Client: My target is a plasmid stabilization protein from Sphingobacteriaceae, possibly just one domain of it: MDYGLYFLDEVKSDIREAKDLYKTQKPGLEKRFAQEIKKSILKLQNHPKSYEIRYKNIRSVFTEVFPYAIHFFIDDKLKQVVIIAILHQSRNQNINQDR

My starting binder is a nanobody, numbered sequentially along its chain: QVQLQESGGGLVQPGGSLRLSCIASGRNLSSYDLGWFRQVPGKERTFVSGISSSGSRTYYVNSVKGRFTISRDRAKNTVYLQMNSLKPEDTAVYYCAAEDYLGEIDYWGQGTQVTVSS

In silico complex, binder last:
Amino acid sequence: MDYGLYFLDEVKSDIREAKDLYKTQKPGLEKRFAQEIKKSILKLQNHPKSYEIRYKNIRSVFTEVFPYAIHFFIDDKLKQVVIIAILHQSRNQNINQDR
Amino acid sequence: QVQLQESGGGLVQPGGSLRLSCIASGRNLSSYDLGWFRQVPGKERTFVSGISSSGSRTYYVNSVKGRFTISRDRAKNTVYLQMNSLKPEDTAVYYCAAEDYLGEIDYWGQGTQVTVSS
């Protein structure tokens, strides 16, 4: 059975922000970004423990085309992947515990 | 797959109240924002109210602010719309909707009729 998903509210804002940026650059690019995020989420949901822990219990997966990282932890009690941030790679080294 | 089932619609006099319920079932329910749309025959579905998956953020179209309250029981996978001070213009079919993390409506319920009439 696959893990469940839970998104912090900030993550939905992260995604909206990125989509707005890419749409401004070129209409249609935001759809490609969304497809990339969806693909990455599906992959990590299937095998979330295969991704390296970067800091404390936080794991990260980098999208292939867009310069973004998905940051998450695993709640084994609830069998959920908790997505805490989706950020441009220039910001992912500074992901902090206040999320 | 996610399935949404509404209940609680009916006929009520102006000024009355109704409480709609939407029971969600399926996988990854915690990844969806849930909300309500309404539709008058011959017109498009329009947004009424929404609630984030965490329950911490609620949204309302201006015409229902102060009259409608959305809430969520995450343990029961149920969303409620408490509708007070109902007006004839609130008459519509009310649909529960599930919005994914990408901002798209992936699932709709079958709808429940609300009729506000003397």
């Amino acid at each position: 059975m696959d893990y469940g998903l839970y998104f912090l509210d900030e993550v939905k804002s992260d995604i909206r922000e990125a989509k707005d940026l890419y749409k401004t650059q070129k209409p249609g690019l935001e759809k490609r970004f969304a497809q990339e995020i969806k693909k990455s989420i599906l992959k990590l949901q299937n095998h979330p423990k295969s991704y390296e822990i970067r800091y404390k219990n936080i794991r990260s997966v980098f999208t292939e085309v867009f310069p973004y990282a998905i940051h998450f932890f695993i709640d084994d009690k609830l069998k959920q992947v908790v997505i805490i941030a989706i950020l441009h790679q220039s910001r992912n080294q500074n992901i902090n515990q206040d999320r | 797959q996610v399935q949404l089932q509404e209940s609680g619609g009916g006929l009520v006099q102006p000024g009355g109240s109704l409480r709609l319920s939407c029971i969600a079932s399926g996988r990854n329910l915690s990844s969806y924002d849930l909300g309500w749309f309404r539709q008058v025959p011959g017109k498009e579905r329009t947004f009424v109210s929404g609630i984030s998956s965490s329950g911490s953020r609620t949204y309302y179209v201006n015409s229902v602010k102060g009259r409608f309250t959305i809430s969520r029981d995450r343990a029961k996978n149920t969303v409620y719309l408490q509708m007070n001070s109902l007006k004839p213009e609130d008459t519509a079919v009310y649909y529960c909707a599930a919005e994914d993390y990408l901002g798209e409506i992936d699932y709709w319920g079958q709808g429940t009729q609300v009729t506000v009439s003397s």

How does it sit?

Consultant: The structures and every verdict on binding come from computation, with nothing measured. In the binder's CDR1, N28 hydrogen-bonds to target Q45 and S30 to the backbone of target L5, while S31 rests against target F7 and D33 forms a salt bridge with target K12. In CDR2, S53 hydrogen-bonds to K12, and S54, S56 and R57 engage target D9. In CDR3, Y101 lies against target F7 and I41, and L102 against target A34, I37 and K38, with its backbone bonded to target K19.

Client: Taking that as the working design, should I expect S52N with L102D to leave binding intact, or change it?

Consultant: Change it, for the worse, by prediction. Binder S52 only grazes target D9, whereas L102 covers a largely nonpolar helical patch. The variant has no reliable placement. Burying aspartate's charge there is a plausible cost, though S52N could contribute.

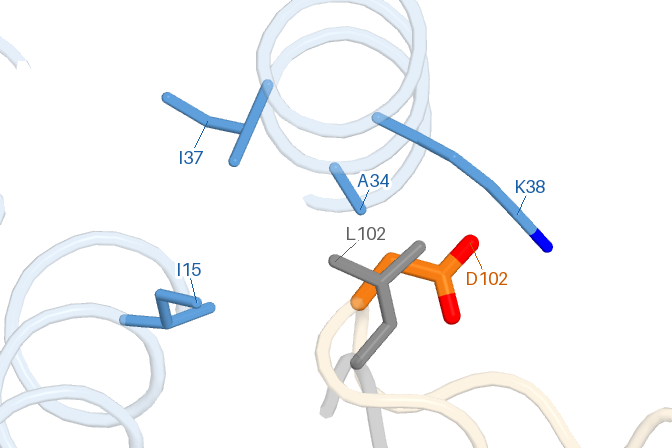
L102D is shown beside target I15, A34, I37 and K38, with the old side chain gray, the new one orange and target residues blue. These views use one predicted model apiece and draw its polar contacts as dashes; some don't hold up in repeat predictions, and the text doesn't count them.

Client: I'm thinking about S54A and R57K. Worth it?

Consultant: Not for binding; no change is expected. Alanine gives up the hydrogen bond to target D9, and lysine still touches D9 but without the salt bridge. Both bonds seem dispensable, and the working design stays.

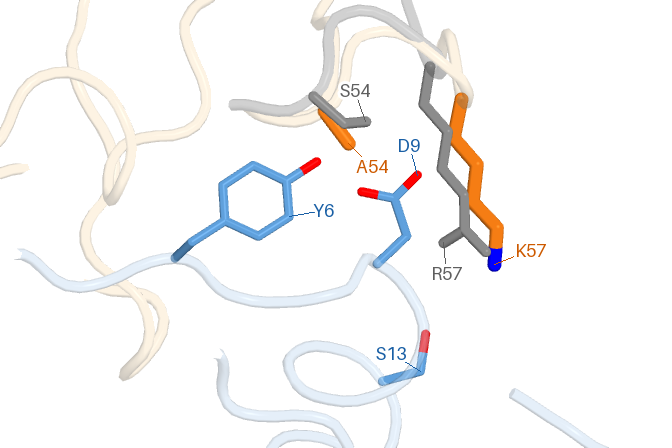
R57K and S54A are shown with target Y6, D9 and S13.

Client: Is the effect of S30T with Y101Q on affinity positive, negative, or null?

Consultant: Negative, as modelled. Threonine keeps a hydroxyl where S30 bonds to target L5, but glutamine replaces the ring lying against target F7 and I41. With no trustworthy arrangement to inspect, lost nonpolar packing is only my inference.

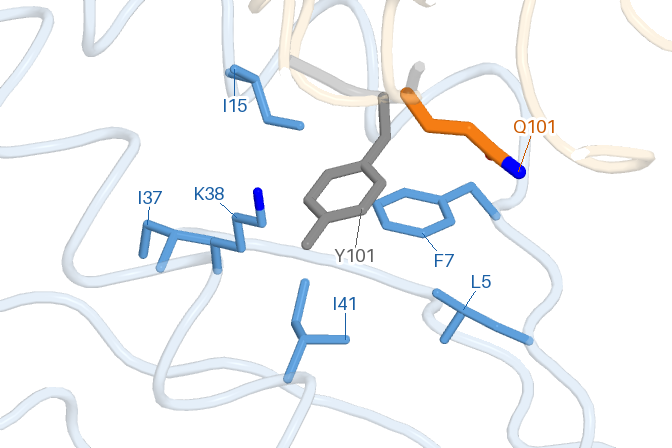
Y101Q is shown with target F7, I15, I37 and I41.

Client: Would N28S with Y101W preserve binding or alter it?

Consultant: Alter it, with a predicted decline. Serine is shorter than the asparagine reaching target Q45. Tryptophan remains aromatic but may be too bulky beside target F7 and I41. The new contacts are uncertain.

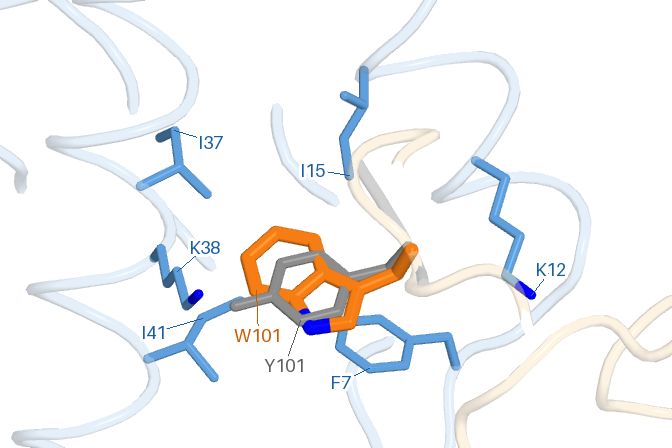
Y101W is shown with target F7, I15, I37 and I41.

Client: Are S30Y, S56G and L102N worth making together?

Consultant: Probably not; binding is predicted to fall. They remove the serines bonded to target L5 and D9, and put a polar amide where leucine meets target A34 and I37. No convincing complex emerges, and any of them could be responsible.

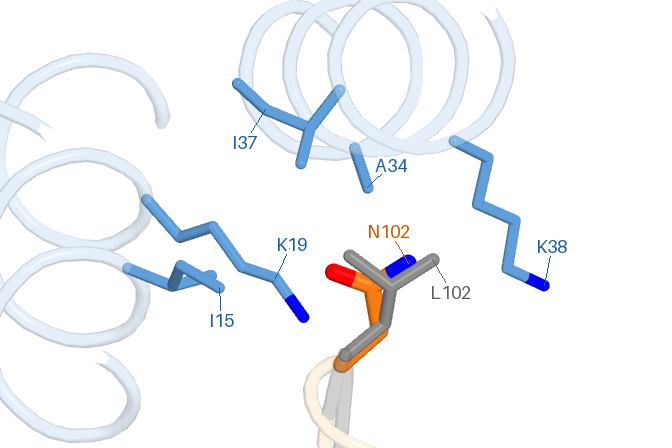
L102N is shown with target I15, A34, I37 and K38.

Client: Which way do R27Y, N28V and Y101D move affinity, if at all?

Consultant: Down, in the prediction. Binder R27 only brushes target D2, but valine cannot reproduce N28's bond to target Q45, and aspartate brings charge to the hydrophobic F7 and I41. Those are likely liabilities, although the variant's position is unresolved.

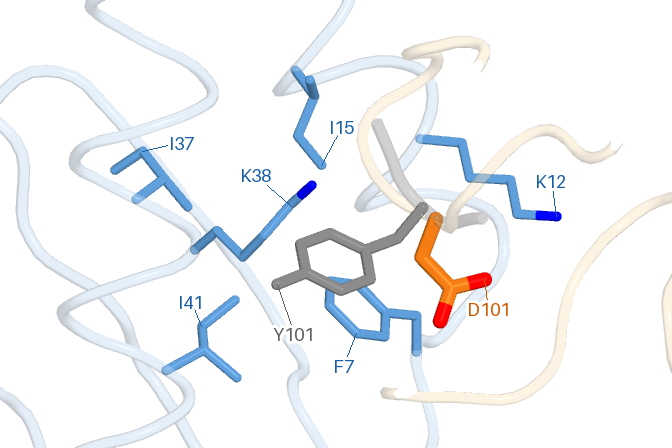
Y101D is shown with target F7, K12, I37 and I41.

Client: Should I expect N28F, S53Y and Y101K to change binding?

Consultant: Yes, much for the worse, as computed. Large rings replace the small residues bonded to target Q45 and K12, while charged lysine replaces the ring beside target F7. Crowding and lost packing are both possible, but there is no dependable structure to decide from.

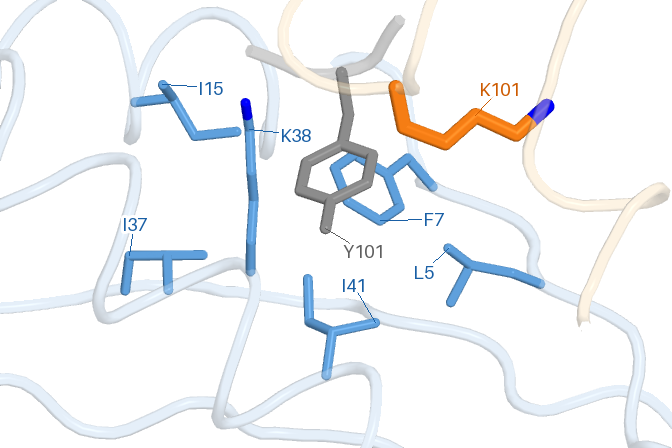
Y101K is shown with target F7, I37, K38 and I41.

Client: What about S30G with S54R? Any use?

Consultant: Not for binding; it is predicted to stay about level. Glycine loses the bond to target L5, and arginine trades the D9 bond for contact with target L8. Binder S53 releases K12, but E99 pairs with it, S52 bonds to D9 and Y101 reaches target I15. Gains may offset losses, and the working design is unchanged.

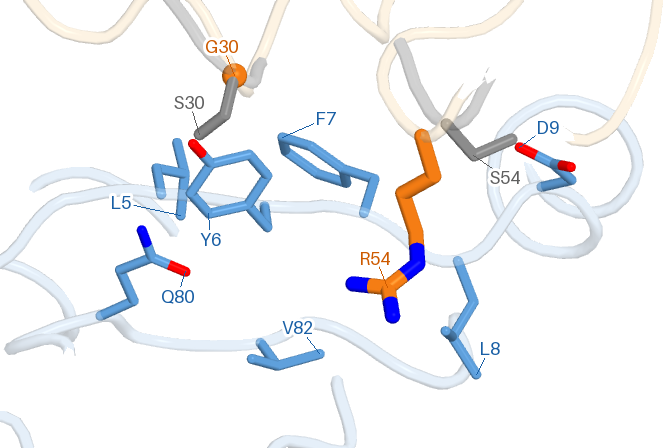
S54R and S30G are shown with target L5, Y6, F7, L8 and D9.

Client: Is S30L with Y101M positive, negative, or null?

Consultant: Negative, by prediction. Leucine lacks the hydroxyl that bonds to target L5. Methionine is hydrophobic but offers target F7 no flat ring, so shape may matter here, though the model cannot settle on a placement.

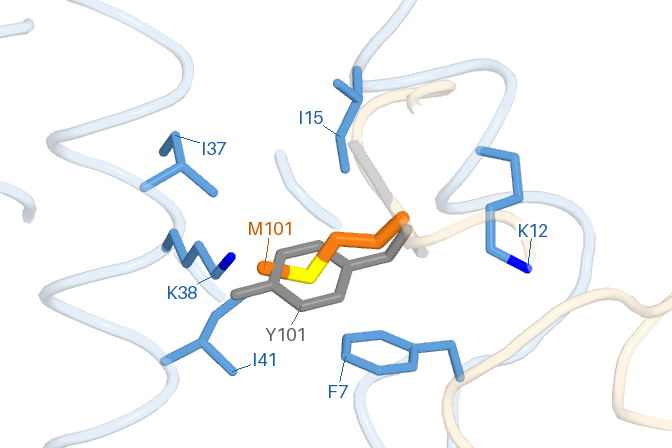
Y101M is shown with target F7, I15, I37 and I41.

Client: Do N28P, R57W and L102I leave binding intact?

Consultant: No, it is expected to weaken. Proline removes the bond to target Q45 and constrains CDR1, and tryptophan cannot form a salt bridge with D9. Isoleucine branches nearer the backbone than leucine and may fit target A34 and I37 differently. The complex is too uncertain to separate these effects.

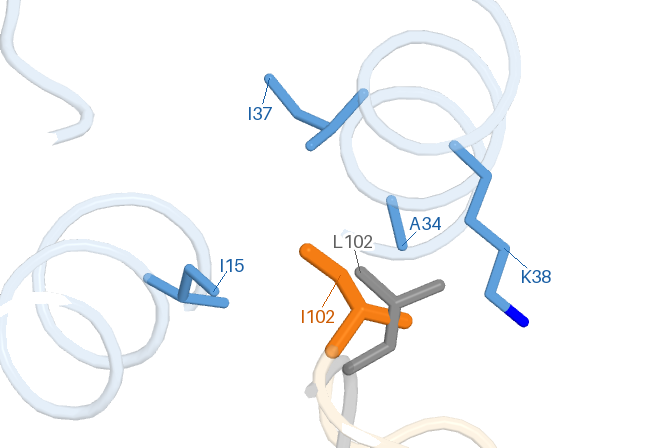
L102I is shown with target I15, A34, I37 and K38.

Client: I'm considering R27F with D33Y. Worthwhile?

Consultant: Probably not; the prediction is weaker binding. The variant finds no clear seat. Binder R27 hardly meets the target, so I suspect D33Y, which replaces the compact acid paired with target K12 with a large neutral ring.

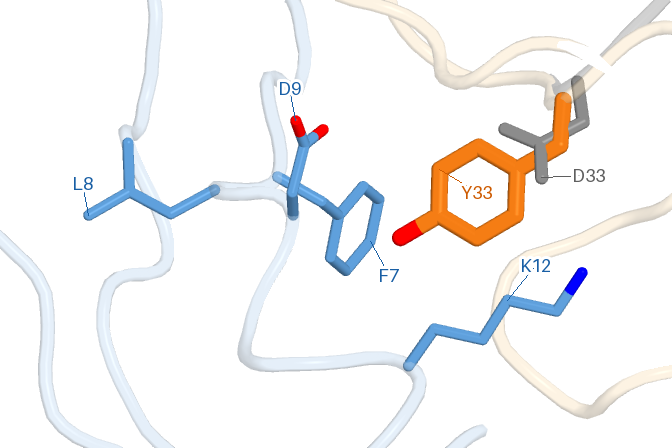
D33Y is shown with target F7, L8, D9 and K12.

Client: What sign would you put on S30D with S31A?

Consultant: Positive, as modelled. Binder position 30 exchanges its bond to target L5 for one to Q80, and A31 nestles against L5 as well as F7. Binder N28 now bonds to the L5 backbone, although S53 loses K12. CDR1 seems to fit these strands better, and this becomes the working design.

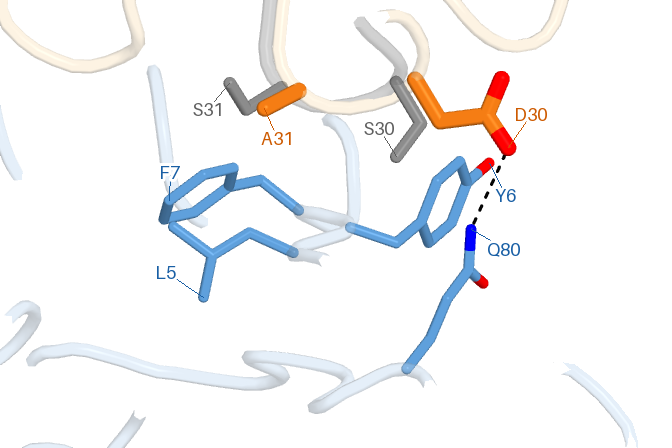
S30D and S31A are shown with target L5, Y6, F7 and Q80.

Client: From there, should I expect D30N with Y101H to change binding?

Consultant: Yes, with a large predicted loss. Asparagine could still bond to target Q80, whereas histidine is smaller and more polar than the tyrosine now touching target F7, I15 and I41. That makes Y101H my suspect, without a credible structure to confirm it.

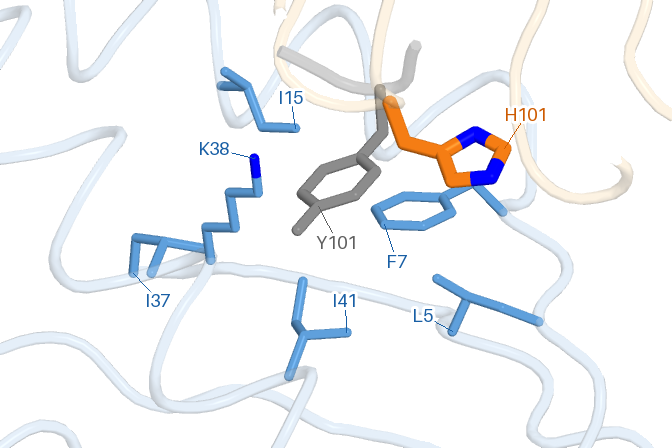
Y101H is shown with target F7, I15, I37 and I41.

Client: Is N28T with Y101F worth a try?

Consultant: Probably not; binding is predicted to fall steeply. Threonine may miss N28's bond to the target L5 backbone. Phenylalanine drops only tyrosine's hydroxyl, so the old ring contacts don't explain the loss, and the new ones are undetermined.

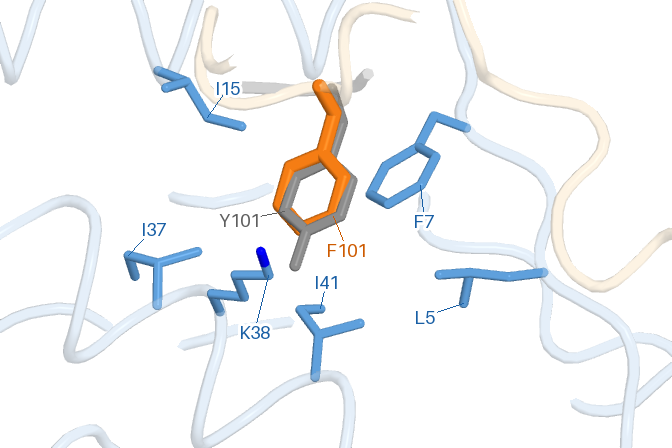
Y101F is shown with target L5, F7, I15 and I41.

Client: Is the effect of D33E with S54L positive, negative, or null?

Consultant: Negative, in the prediction. Glutamate keeps the salt bridge with target K12 but not aspartate's close packing. Leucine gains contact with target Y6, and binder E99 also pairs with K12. However, binder N28 and A31 lose their L5 contacts, and S56 its D9 bond. The larger side chains may displace the loops.

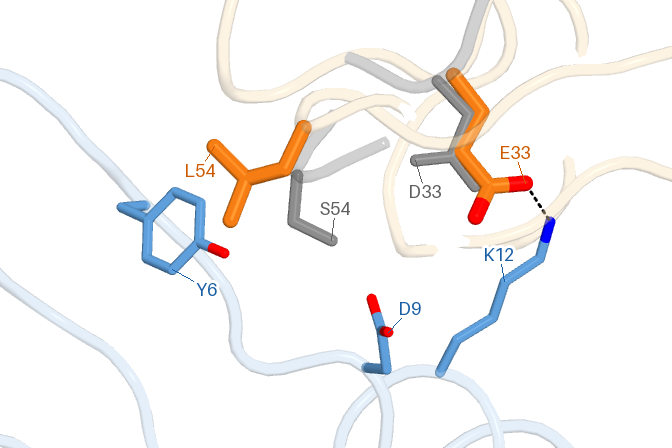
D33E and S54L are shown with target Y6, D9 and K12.

Client: Would S52H with S53V preserve binding or alter it?

Consultant: Alter it, with a large predicted gain. Both serines only skim the target in the working design. Histidine fits against target Y6 and D9 and hydrogen-bonds to the backbone of F7 and D9. Valine also meets Y6, and binder E99 pairs with K12. Filling this loosely occupied space probably explains the gain, and the pair joins the working design.

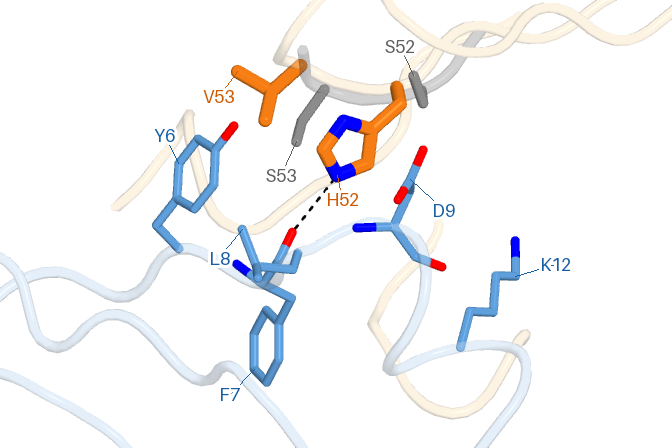
S52H and S53V are shown with target Y6, F7, D9 and K12.

Client: I'm thinking about R57Y, E99R and D100N. Worth it?

Consultant: Probably, yes; a gain in binding is predicted. Binder R57 by now scarcely reaches target D9, while tyrosine lies against it. E99R gives up the K12 salt bridge, position 100 makes no steady contact before or after, and binder N28 loses touch with target G4. The ring may help, but the contacts don't fully explain the gain. All three are kept.

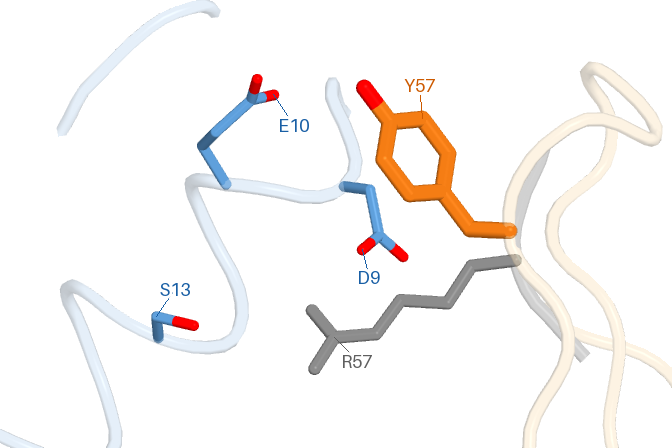
R57Y is shown with target D9, E10 and S13.

Client: Which design comes out best overall?

Consultant: That one, carrying S30D, S31A, S52H, S53V, R57Y, E99R and D100N. Its modelled interface is confident, and it is predicted to bind far better than the start: QVQLQESGGGLVQPGGSLRLSCIASGRNLDAYDLGWFRQVPGKERTFVSGIHVSGSYTYYVNSVKGRFTISRDRAKNTVYLQMNSLKPEDTAVYYCAARNYLGEIDYWGQGTQVTVSS

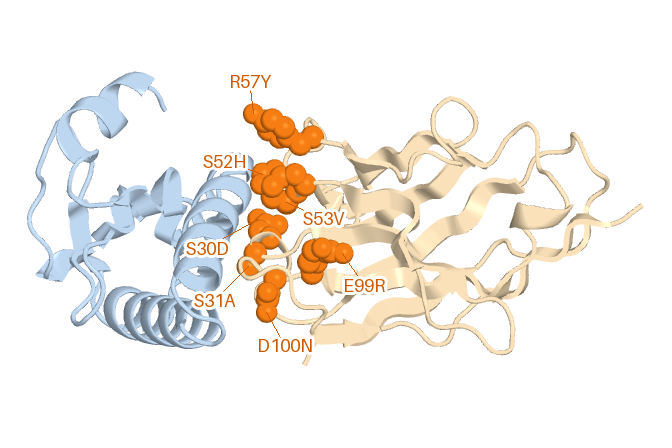
The final complex shows the target in pale blue, the binder in pale orange and side chains that differ from the start as orange spheres.

Client: So what does this target want from a binder?

Consultant: The predictions favor a close fit along the target strand from L5 to F7. In CDR1, that means polar N28 and D30 bonding to the L5 backbone and Q80, and a small A31 against L5 and F7, itself making a backbone bond to L5. In CDR2, they favor H52, a ring that can hydrogen-bond to the backbone, and nonpolar V53, both against target Y6. Binder Y57 covers target D9, and Y59 hydrogen-bonds to it.

They also favor a short acid at binder position 33 for target K12, despite the nearby negative D9. In CDR3, keep Y101 against target F7 and I41, and L102 against target I15 and A34. Avoid enlarging D33 or replacing Y101 or L102, even conservatively, since every such variant is predicted to bind worse. Those substitutions always come with others, so the individual assignments remain inferences.